Nanobody variants against human Rho GTPase-activating protein 44

Target, the Rho-GAP domain of human Rho GTPase-activating protein 44: KPLEEHLTISGREIAFPIEACVTMLLECGMQEEGLFRVAPSASKLKKLKAALDCCVVDVQEYSADPHAIAGALKSYLRELPEPLMTFELYDEWIQASNVQEQDKKLQALWNACEKLPKANHNNIRYLIKFLSKLSEYQDVNKMTPSNMAIVLGPNLLWPQAEGNITEMMTTVSLQIVGIIEPIIQHADWFF

Starting nanobody (both chains numbered sequentially): QVQLVESGGGLVQAGGSLRLSCAASGRTSGLLAMAWFRRAPGKEREFVAAIQEYVDITYYTDSVKGRFTISRDHAKNTVSLQMNSLRPEDTAVYYCAALLLQYKPKHLTYSWGQGTRVTVSA

A model of the two together, with the target as the first chain:
Amino acid sequence: KPLEEHLTISGREIAFPIEACVTMLLECGMQEEGLFRVAPSASKLKKLKAALDCCVVDVQEYSADPHAIAGALKSYLRELPEPLMTFELYDEWIQASNVQEQDKKLQALWNACEKLPKANHNNIRYLIKFLSKLSEYQDVNKMTPSNMAIVLGPNLLWPQAEGNITEMMTTVSLQIVGIIEPIIQHADWFF
Amino acid sequence: QVQLVESGGGLVQAGGSLRLSCAASGRTSGLLAMAWFRRAPGKEREFVAAIQEYVDITYYTDSVKGRFTISRDHAKNTVSLQMNSLRPEDTAVYYCAALLLQYKPKHLTYSWGQGTRVTVSA
């Protein structure tokens, strides 16, 4: 379902799967090595996804498996009908990633971010603030902004129509990392 | 830094099947995708199939669509290529490749395995 439809039906500003997963990870996952990178247990992931779809989650049941929580969050983001960062802004995001001068790049990224629909902006802010906080534990969890951009970028932004296969694998992947990494690094400036 | 070891090549009759496997070890920092390429005698290395590391998106060259299936097993740290309905023109050395994001400078590179030979007889 579209993000705005989820929020309208539920009366929420932040999507329940995002809020629930982030809340659980703040309590039990901040020091977990490889969070978002390490593959979750398939059975625990399936079980948690079902609980999140029903908006009924026992936090203590999943506190021993942060990778299932991270996996469920990634799955929710990817399964949205369009990326959280939207198809409409895709070209603007990509153009910003190509700016070579850092200050101008950050301004271009901020401009794209400010054009997001309010619902998308609120949820991206919530998620990015969490990722920035997670990066403060990188000496233990090994999740730097660049690592997070690699593992989460494809779940936050993807093209609506497929182009050349080689370009999709290579150039687009690098461009998406170049968008997400600075946003995480400079989260306080963006939000 | 990443080591890739292929297995499963061999001789097979046209119409037959083979499953290639590639075990990855070592540092996978920056890994974006795993792929298979092939080199037929006297030809350039060509792309066959790829799978993105952190989303379930696959790519295939047109000549293998519907016949080959790439899959990723994160628990075993392997990538596999199931090759069905093989044809003599599939004869090649097949290489496992890892697409890595490197820094200093920021760029993409492939790390390659040694290859496994597949021969498809008429």

Every structure, gain, loss and tie described here was estimated by computation, not measured.

Once Leu99 to Phe was in the binder's CDR3, predicted affinity was about unchanged. Neither the starting design nor this variant could be placed reliably on the target, so there were no contacts to compare. The starting design remained the current lead.

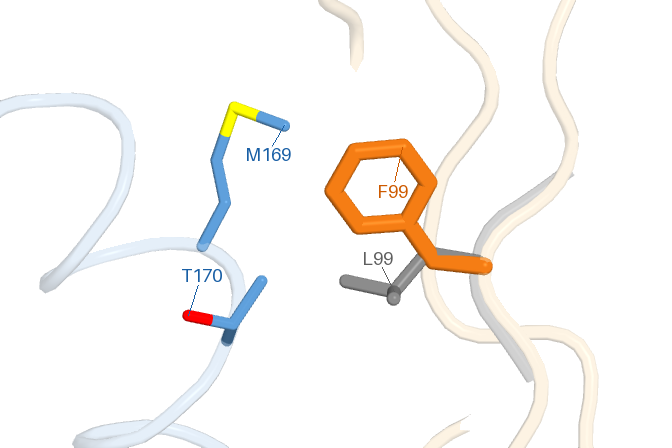
Leu99 to Phe with target Met169 and Thr170, showing the old side chain in gray, the new one in orange and target residues in blue. In every panel, a dashed line is a polar contact in that particular model; the text goes by what most predictions agree on, which may be fewer bonds.

Ile57 to Lys, applied to CDR2, yielded a binder predicted to be equivalent to the current lead. With a positive charge in place of the hydrophobic side chain, the binding mode was still uncertain, and the edit was dropped.

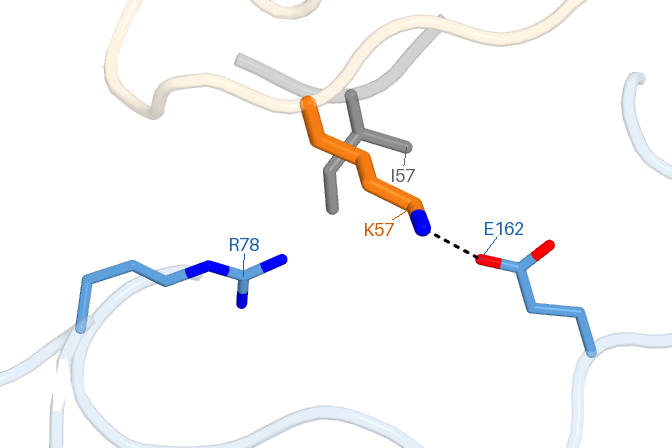
Ile57 to Lys, with target Arg78 and Glu162.

Tyr103 to Glu in CDR3 was a predicted improvement. The binder now took a defined position on the target, with Glu103 hydrogen bonded to target Ser146. A carboxylate is a good partner for a serine hydroxyl, though removing the bulky ring may also have helped. This variant became the current lead.

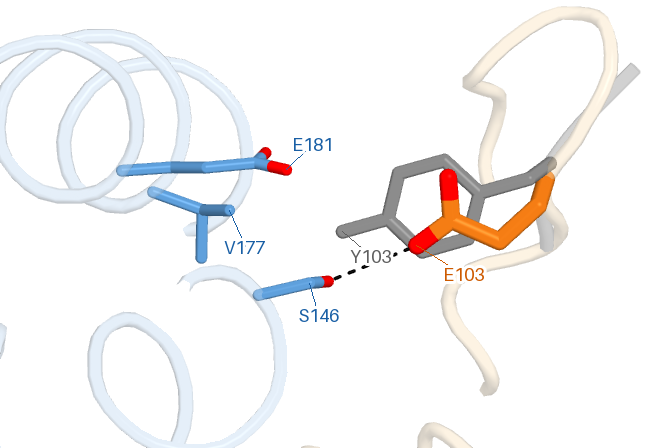
Tyr103 to Glu, with target Ser146, Val177 and Glu181.

With Leu101 to Tyr in CDR3, modelled affinity stayed about level. Leucine had rested against target Ile150 and Val177, and tyrosine reached Leu174 as well. However, binder Leu99 lost target Met169, and binder Glu103 came close to the similarly charged target Glu181. These effects may have cancelled out, and the edit was not kept.

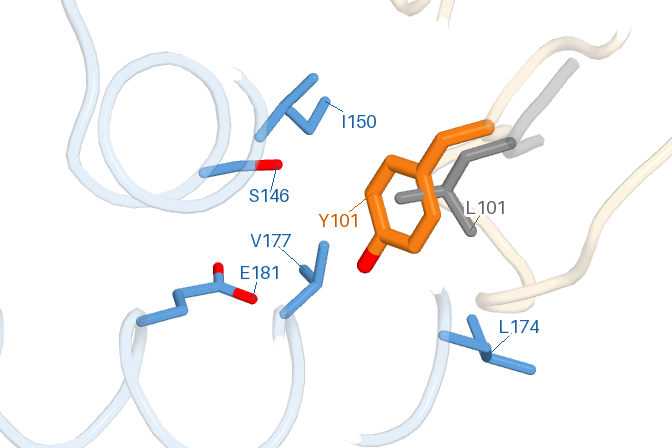
Leu101 to Tyr, with target Ser146, Ile150, Leu174, Val177 and Glu181.

Leu31 to Phe, applied to CDR1, yielded what was probably a looser binder in the prediction. Both side chains only grazed target Ile150, while binder Leu101 lost its contact with target Val177. The ring seemed to add nothing locally and may have disturbed CDR3, so Leu31 stayed.

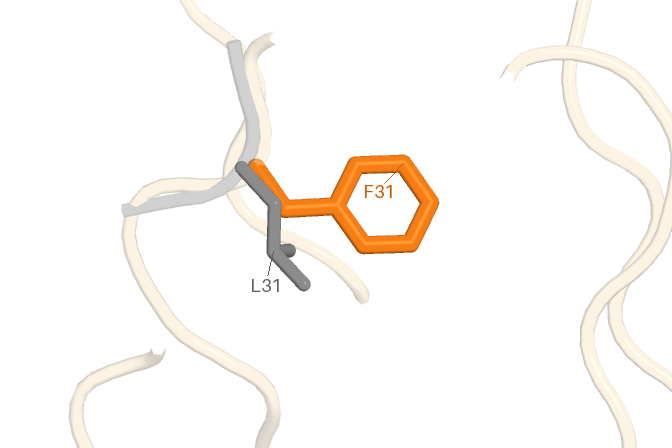
Leu31 to Phe, with no target residue near enough to be drawn.

Ser29 to Trp in CDR1 came out as a computed improvement. Serine had made no consistent contact, whereas tryptophan lay against target Gly34, Arg37, Lys142, Met143, Asn147 and Val151. Target Arg37 also gained hydrogen bonds to binder Tyr54 and the backbone of binder Thr28. The broad indole plausibly covered a surface that serine was too small to reach. This variant became the current lead.

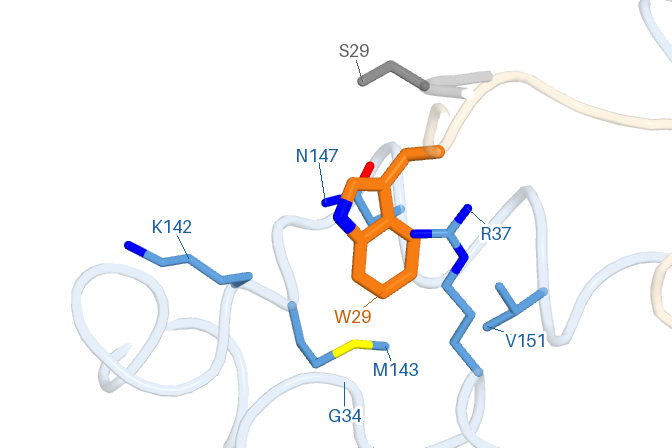
Ser29 to Trp, with target Gly34, Arg37, Lys142, Met143, Asn147 and Val151.

Once Lys106 to Trp was in CDR3, expected affinity was lower. Lysine had formed a salt bridge with target Glu181, while tryptophan leaned on Val177 and Glu181 without pairing the charge. Binder Thr28, Trp29 and Tyr54 also lost interactions with target Arg37. New contacts elsewhere, including binder Ala33 against target Met169, apparently did not compensate, and the edit was discarded.

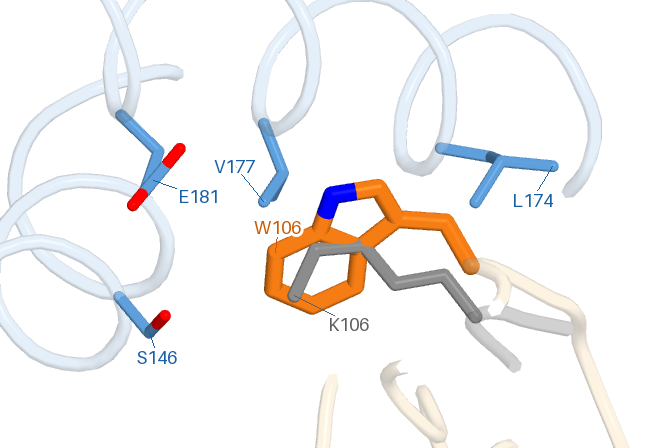
Lys106 to Trp, with target Ser146, Leu174, Val177 and Glu181.

Leu101 to Ile yielded a slightly tighter predicted binder. Isoleucine kept leucine's contacts with target Ile150 and Val177 and added Leu174. The two side chains are the same size, so branching nearer the backbone may have fitted this hydrophobic patch on the target's helices a little better. The edit joined the current lead.

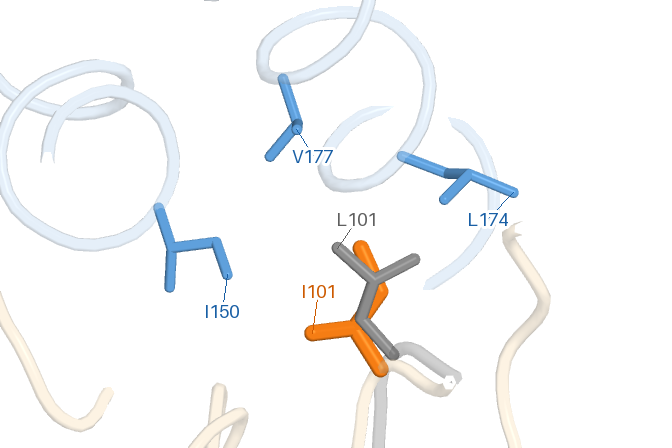
Leu101 to Ile, with target Ile150, Leu174 and Val177.

Leu32 to Tyr in CDR1 was a predicted impairment. Leucine had only brushed target Ile150 and Ser173, while tyrosine pressed against Pro154 and Ser173 and hydrogen bonded to the latter. Meanwhile, binder Leu99 lost target Thr170, binder Ile101 lost target Val177, and binder Glu103 approached the negative charge of target Glu181. The local gain seemed to come at the expense of CDR3, and Leu32 was retained.

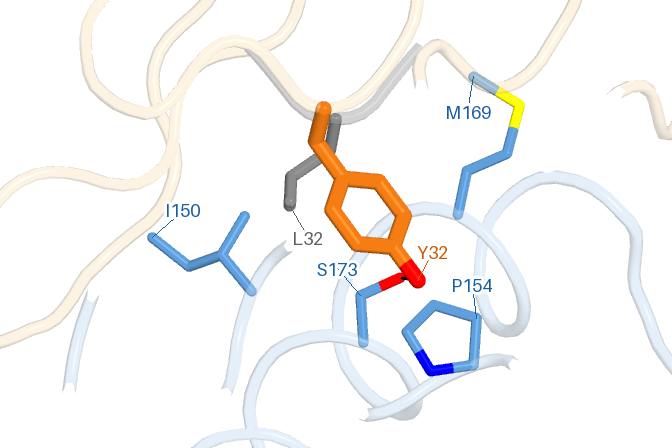
Leu32 to Tyr, with target Ile150, Pro154, Met169 and Ser173.

With Lys106 to Arg in the sequence, computed affinity was higher. Arginine preserved lysine's salt bridge to target Glu181 and its contact with Val177, and added a hydrogen bond to Ser146 and packing against Leu174. Its longer reach and flat guanidinium group likely let it serve polar and hydrophobic neighbours together. This variant became the current lead.

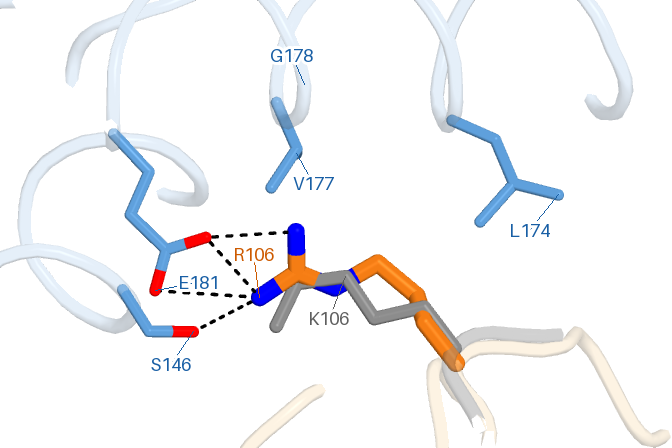
Lys106 to Arg, with target Ser146, Leu174, Val177, Gly178 and Glu181.

Arg106 to Ile, applied to this binder, yielded far looser predicted binding. The short hydrophobic side chain still touched target Leu174 but gave up the Glu181 salt bridge, the Ser146 hydrogen bond and the Val177 contact. Gains elsewhere, such as binder Tyr110 against target Thr170, appeared to be a poor substitute. Arg106 stayed.

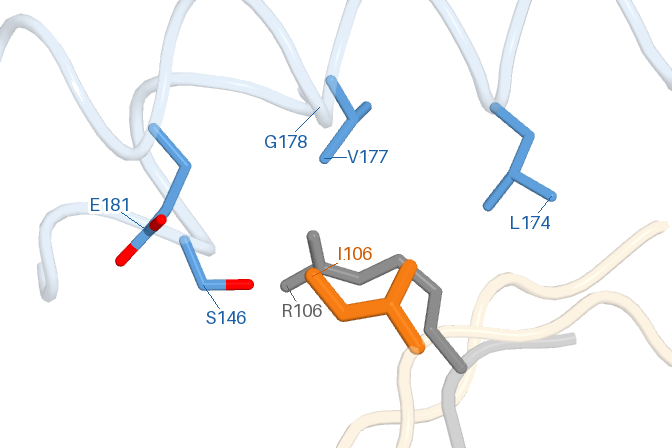
Arg106 to Ile, with target Ser146, Leu174, Val177, Gly178 and Glu181.

Arg106 to His was a large modelled impairment. Histidine still hydrogen bonded to target Ser146, but the Glu181 salt bridge and the packing against Leu174 and Val177 were gone, and binder Ile101 also lost target Val177. Histidine is shorter than arginine and mostly uncharged at neutral pH, which suggested that charge and reach mattered more than the hydrogen bond. The current lead was unchanged.

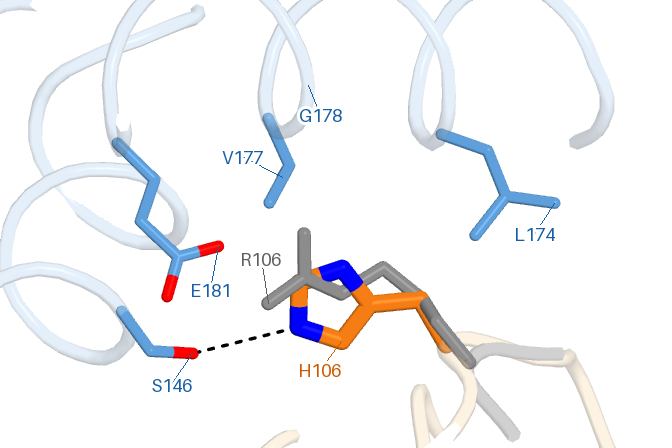
Arg106 to His, with target Ser146, Leu174, Val177, Gly178 and Glu181.

Once Ile101 to Tyr was in place, predicted affinity fell. Tyrosine covered target Ile150, Leu174 and Val177 as isoleucine had, and added a hydrogen bond to Glu181, but binder Arg106 lost its hold on target Ser146 and Leu174. Tyrosine had tied with leucine when position 106 was lysine, so the ring may have competed with arginine for the same space. Ile101 was kept.

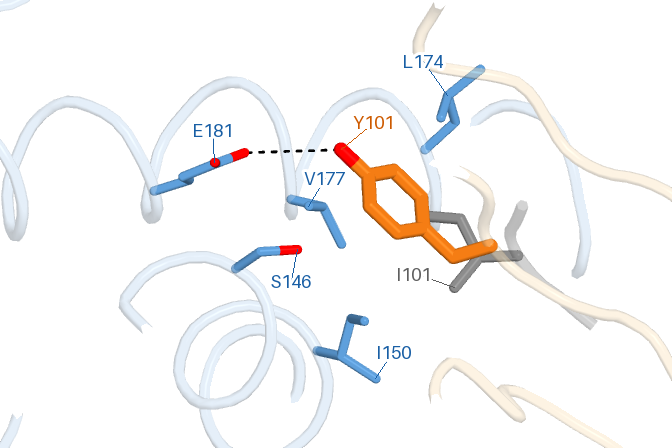
Ile101 to Tyr, with target Ser146, Ile150, Leu174, Val177 and Glu181.

Val55 to Lys, applied to CDR2, yielded a binder computed to be on a par with the current lead. Valine had sat against target Arg78 and Pro154, whereas lysine hydrogen bonded to the Arg78 backbone and lay along target Trp158. Among other shifts, binder Tyr54 moved from target Ile150 and Val151 to Arg78, and binder Tyr59 lost target Met169. It looked like an even exchange, and the edit was not carried forward.

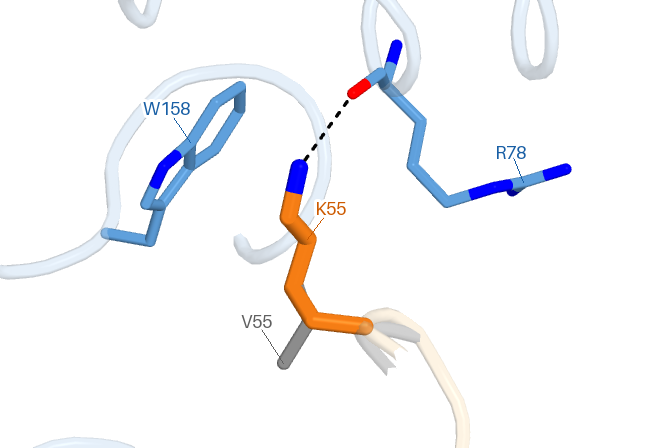
Val55 to Lys, with the old binder laid onto the new pose and target Arg78 and Trp158 drawn.

Gly30 to Tyr in CDR1 was a predicted wash. Glycine had been in marginal contact with target Ile150, and tyrosine only skimmed Arg37. Binder Trp29 gained contact with target Gly34 and a backbone hydrogen bond to Arg37, perhaps offsetting the packing lost between binder Leu99 and target Met169 and Thr170, and between binder Ile101 and target Val177. Gly30 stayed.

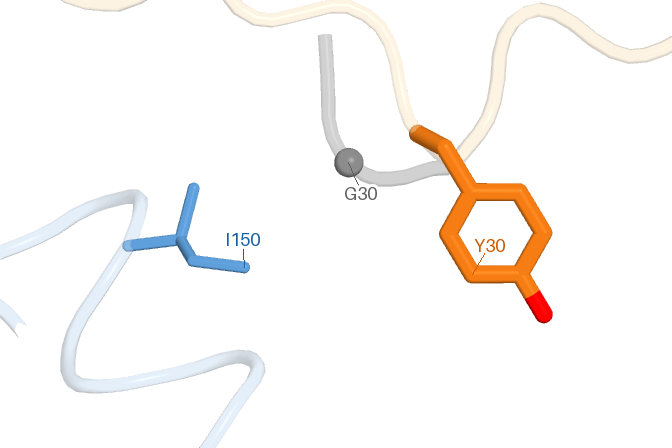
Gly30 to Tyr, with target Ile150.

With Trp29 to Gln in the sequence, expected affinity was about the same. In the current lead, tryptophan lay against target Arg37, Lys142 and Asn147, while glutamine found no lasting partner. Binder Tyr54 gained a backbone hydrogen bond to target Lys74, and binder Arg106 lost its bond to target Ser146. The contacts did not explain why glutamine matched tryptophan when serine had not, and the tie cast doubt on indole packing as the cause of the earlier gain. Trp29 was retained.

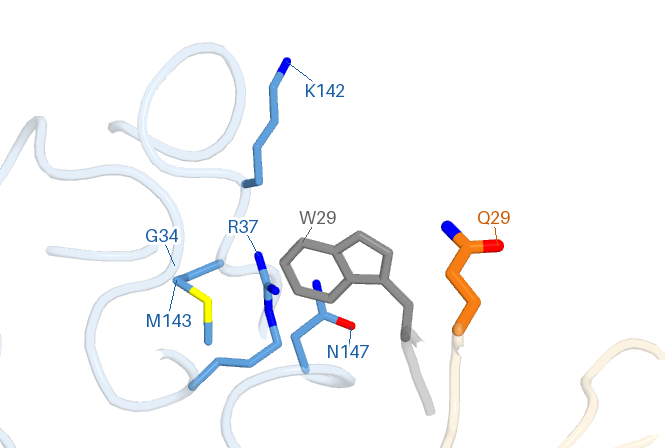
Trp29 to Gln, with target Gly34, Arg37, Lys142, Met143 and Asn147.

The best design combined Tyr103 to Glu, Ser29 to Trp, Leu101 to Ile and Lys106 to Arg. It was predicted to bind far better than the starting nanobody, and its interface was modelled with moderate confidence.

Final sequence: QVQLVESGGGLVQAGGSLRLSCAASGRTWGLLAMAWFRRAPGKEREFVAAIQEYVDITYYTDSVKGRFTISRDHAKNTVSLQMNSLRPEDTAVYYCAALLIQEKPRHLTYSWGQGTRVTVSA

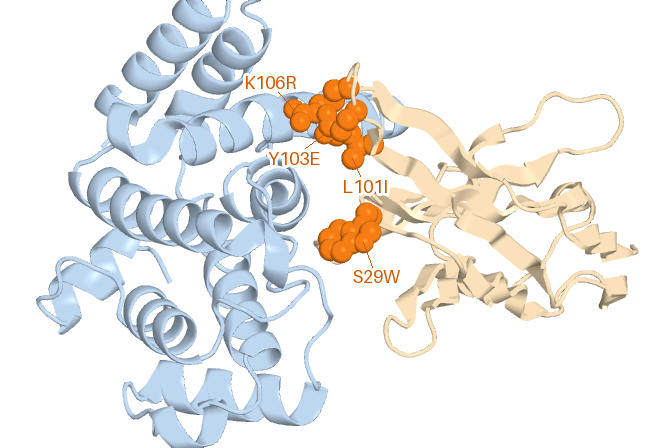
The whole final complex, with the target in pale blue, the binder in pale orange and the side chains that differ from the start as orange spheres.

Against this target, the predictions most clearly favored a long, positively charged side chain at binder position 106, paired with target Glu181. Arginine did better than lysine, and every uncharged replacement did worse than the residue it displaced. They also favored a compact hydrophobic residue at 101 against target Ile150, Leu174 and Val177, with isoleucine slightly ahead of leucine, and glutamate over tyrosine at 103, beside target Ser146. At 29, tryptophan beat serine, but the tie with glutamine suggested that an aromatic ring was not required.

The rest of the modelled interface relied on packing. Binder Leu99 and Leu108 together covered target Met169, Thr170 and Leu174, and binder Phe47, Ala50 and Tyr59 gathered around target Ile165 and Met169. Binder Tyr54 and Val55 spanned target Arg37, Arg78, Ile150, Val151 and Pro154, while binder His74 met target Ala39. The predictions argued against removing the charge at 106, and against tyrosine at 32, tyrosine at 101 alongside Arg106, and probably phenylalanine at 31. Each of those larger rings came with lost CDR3 contacts on the target's helices.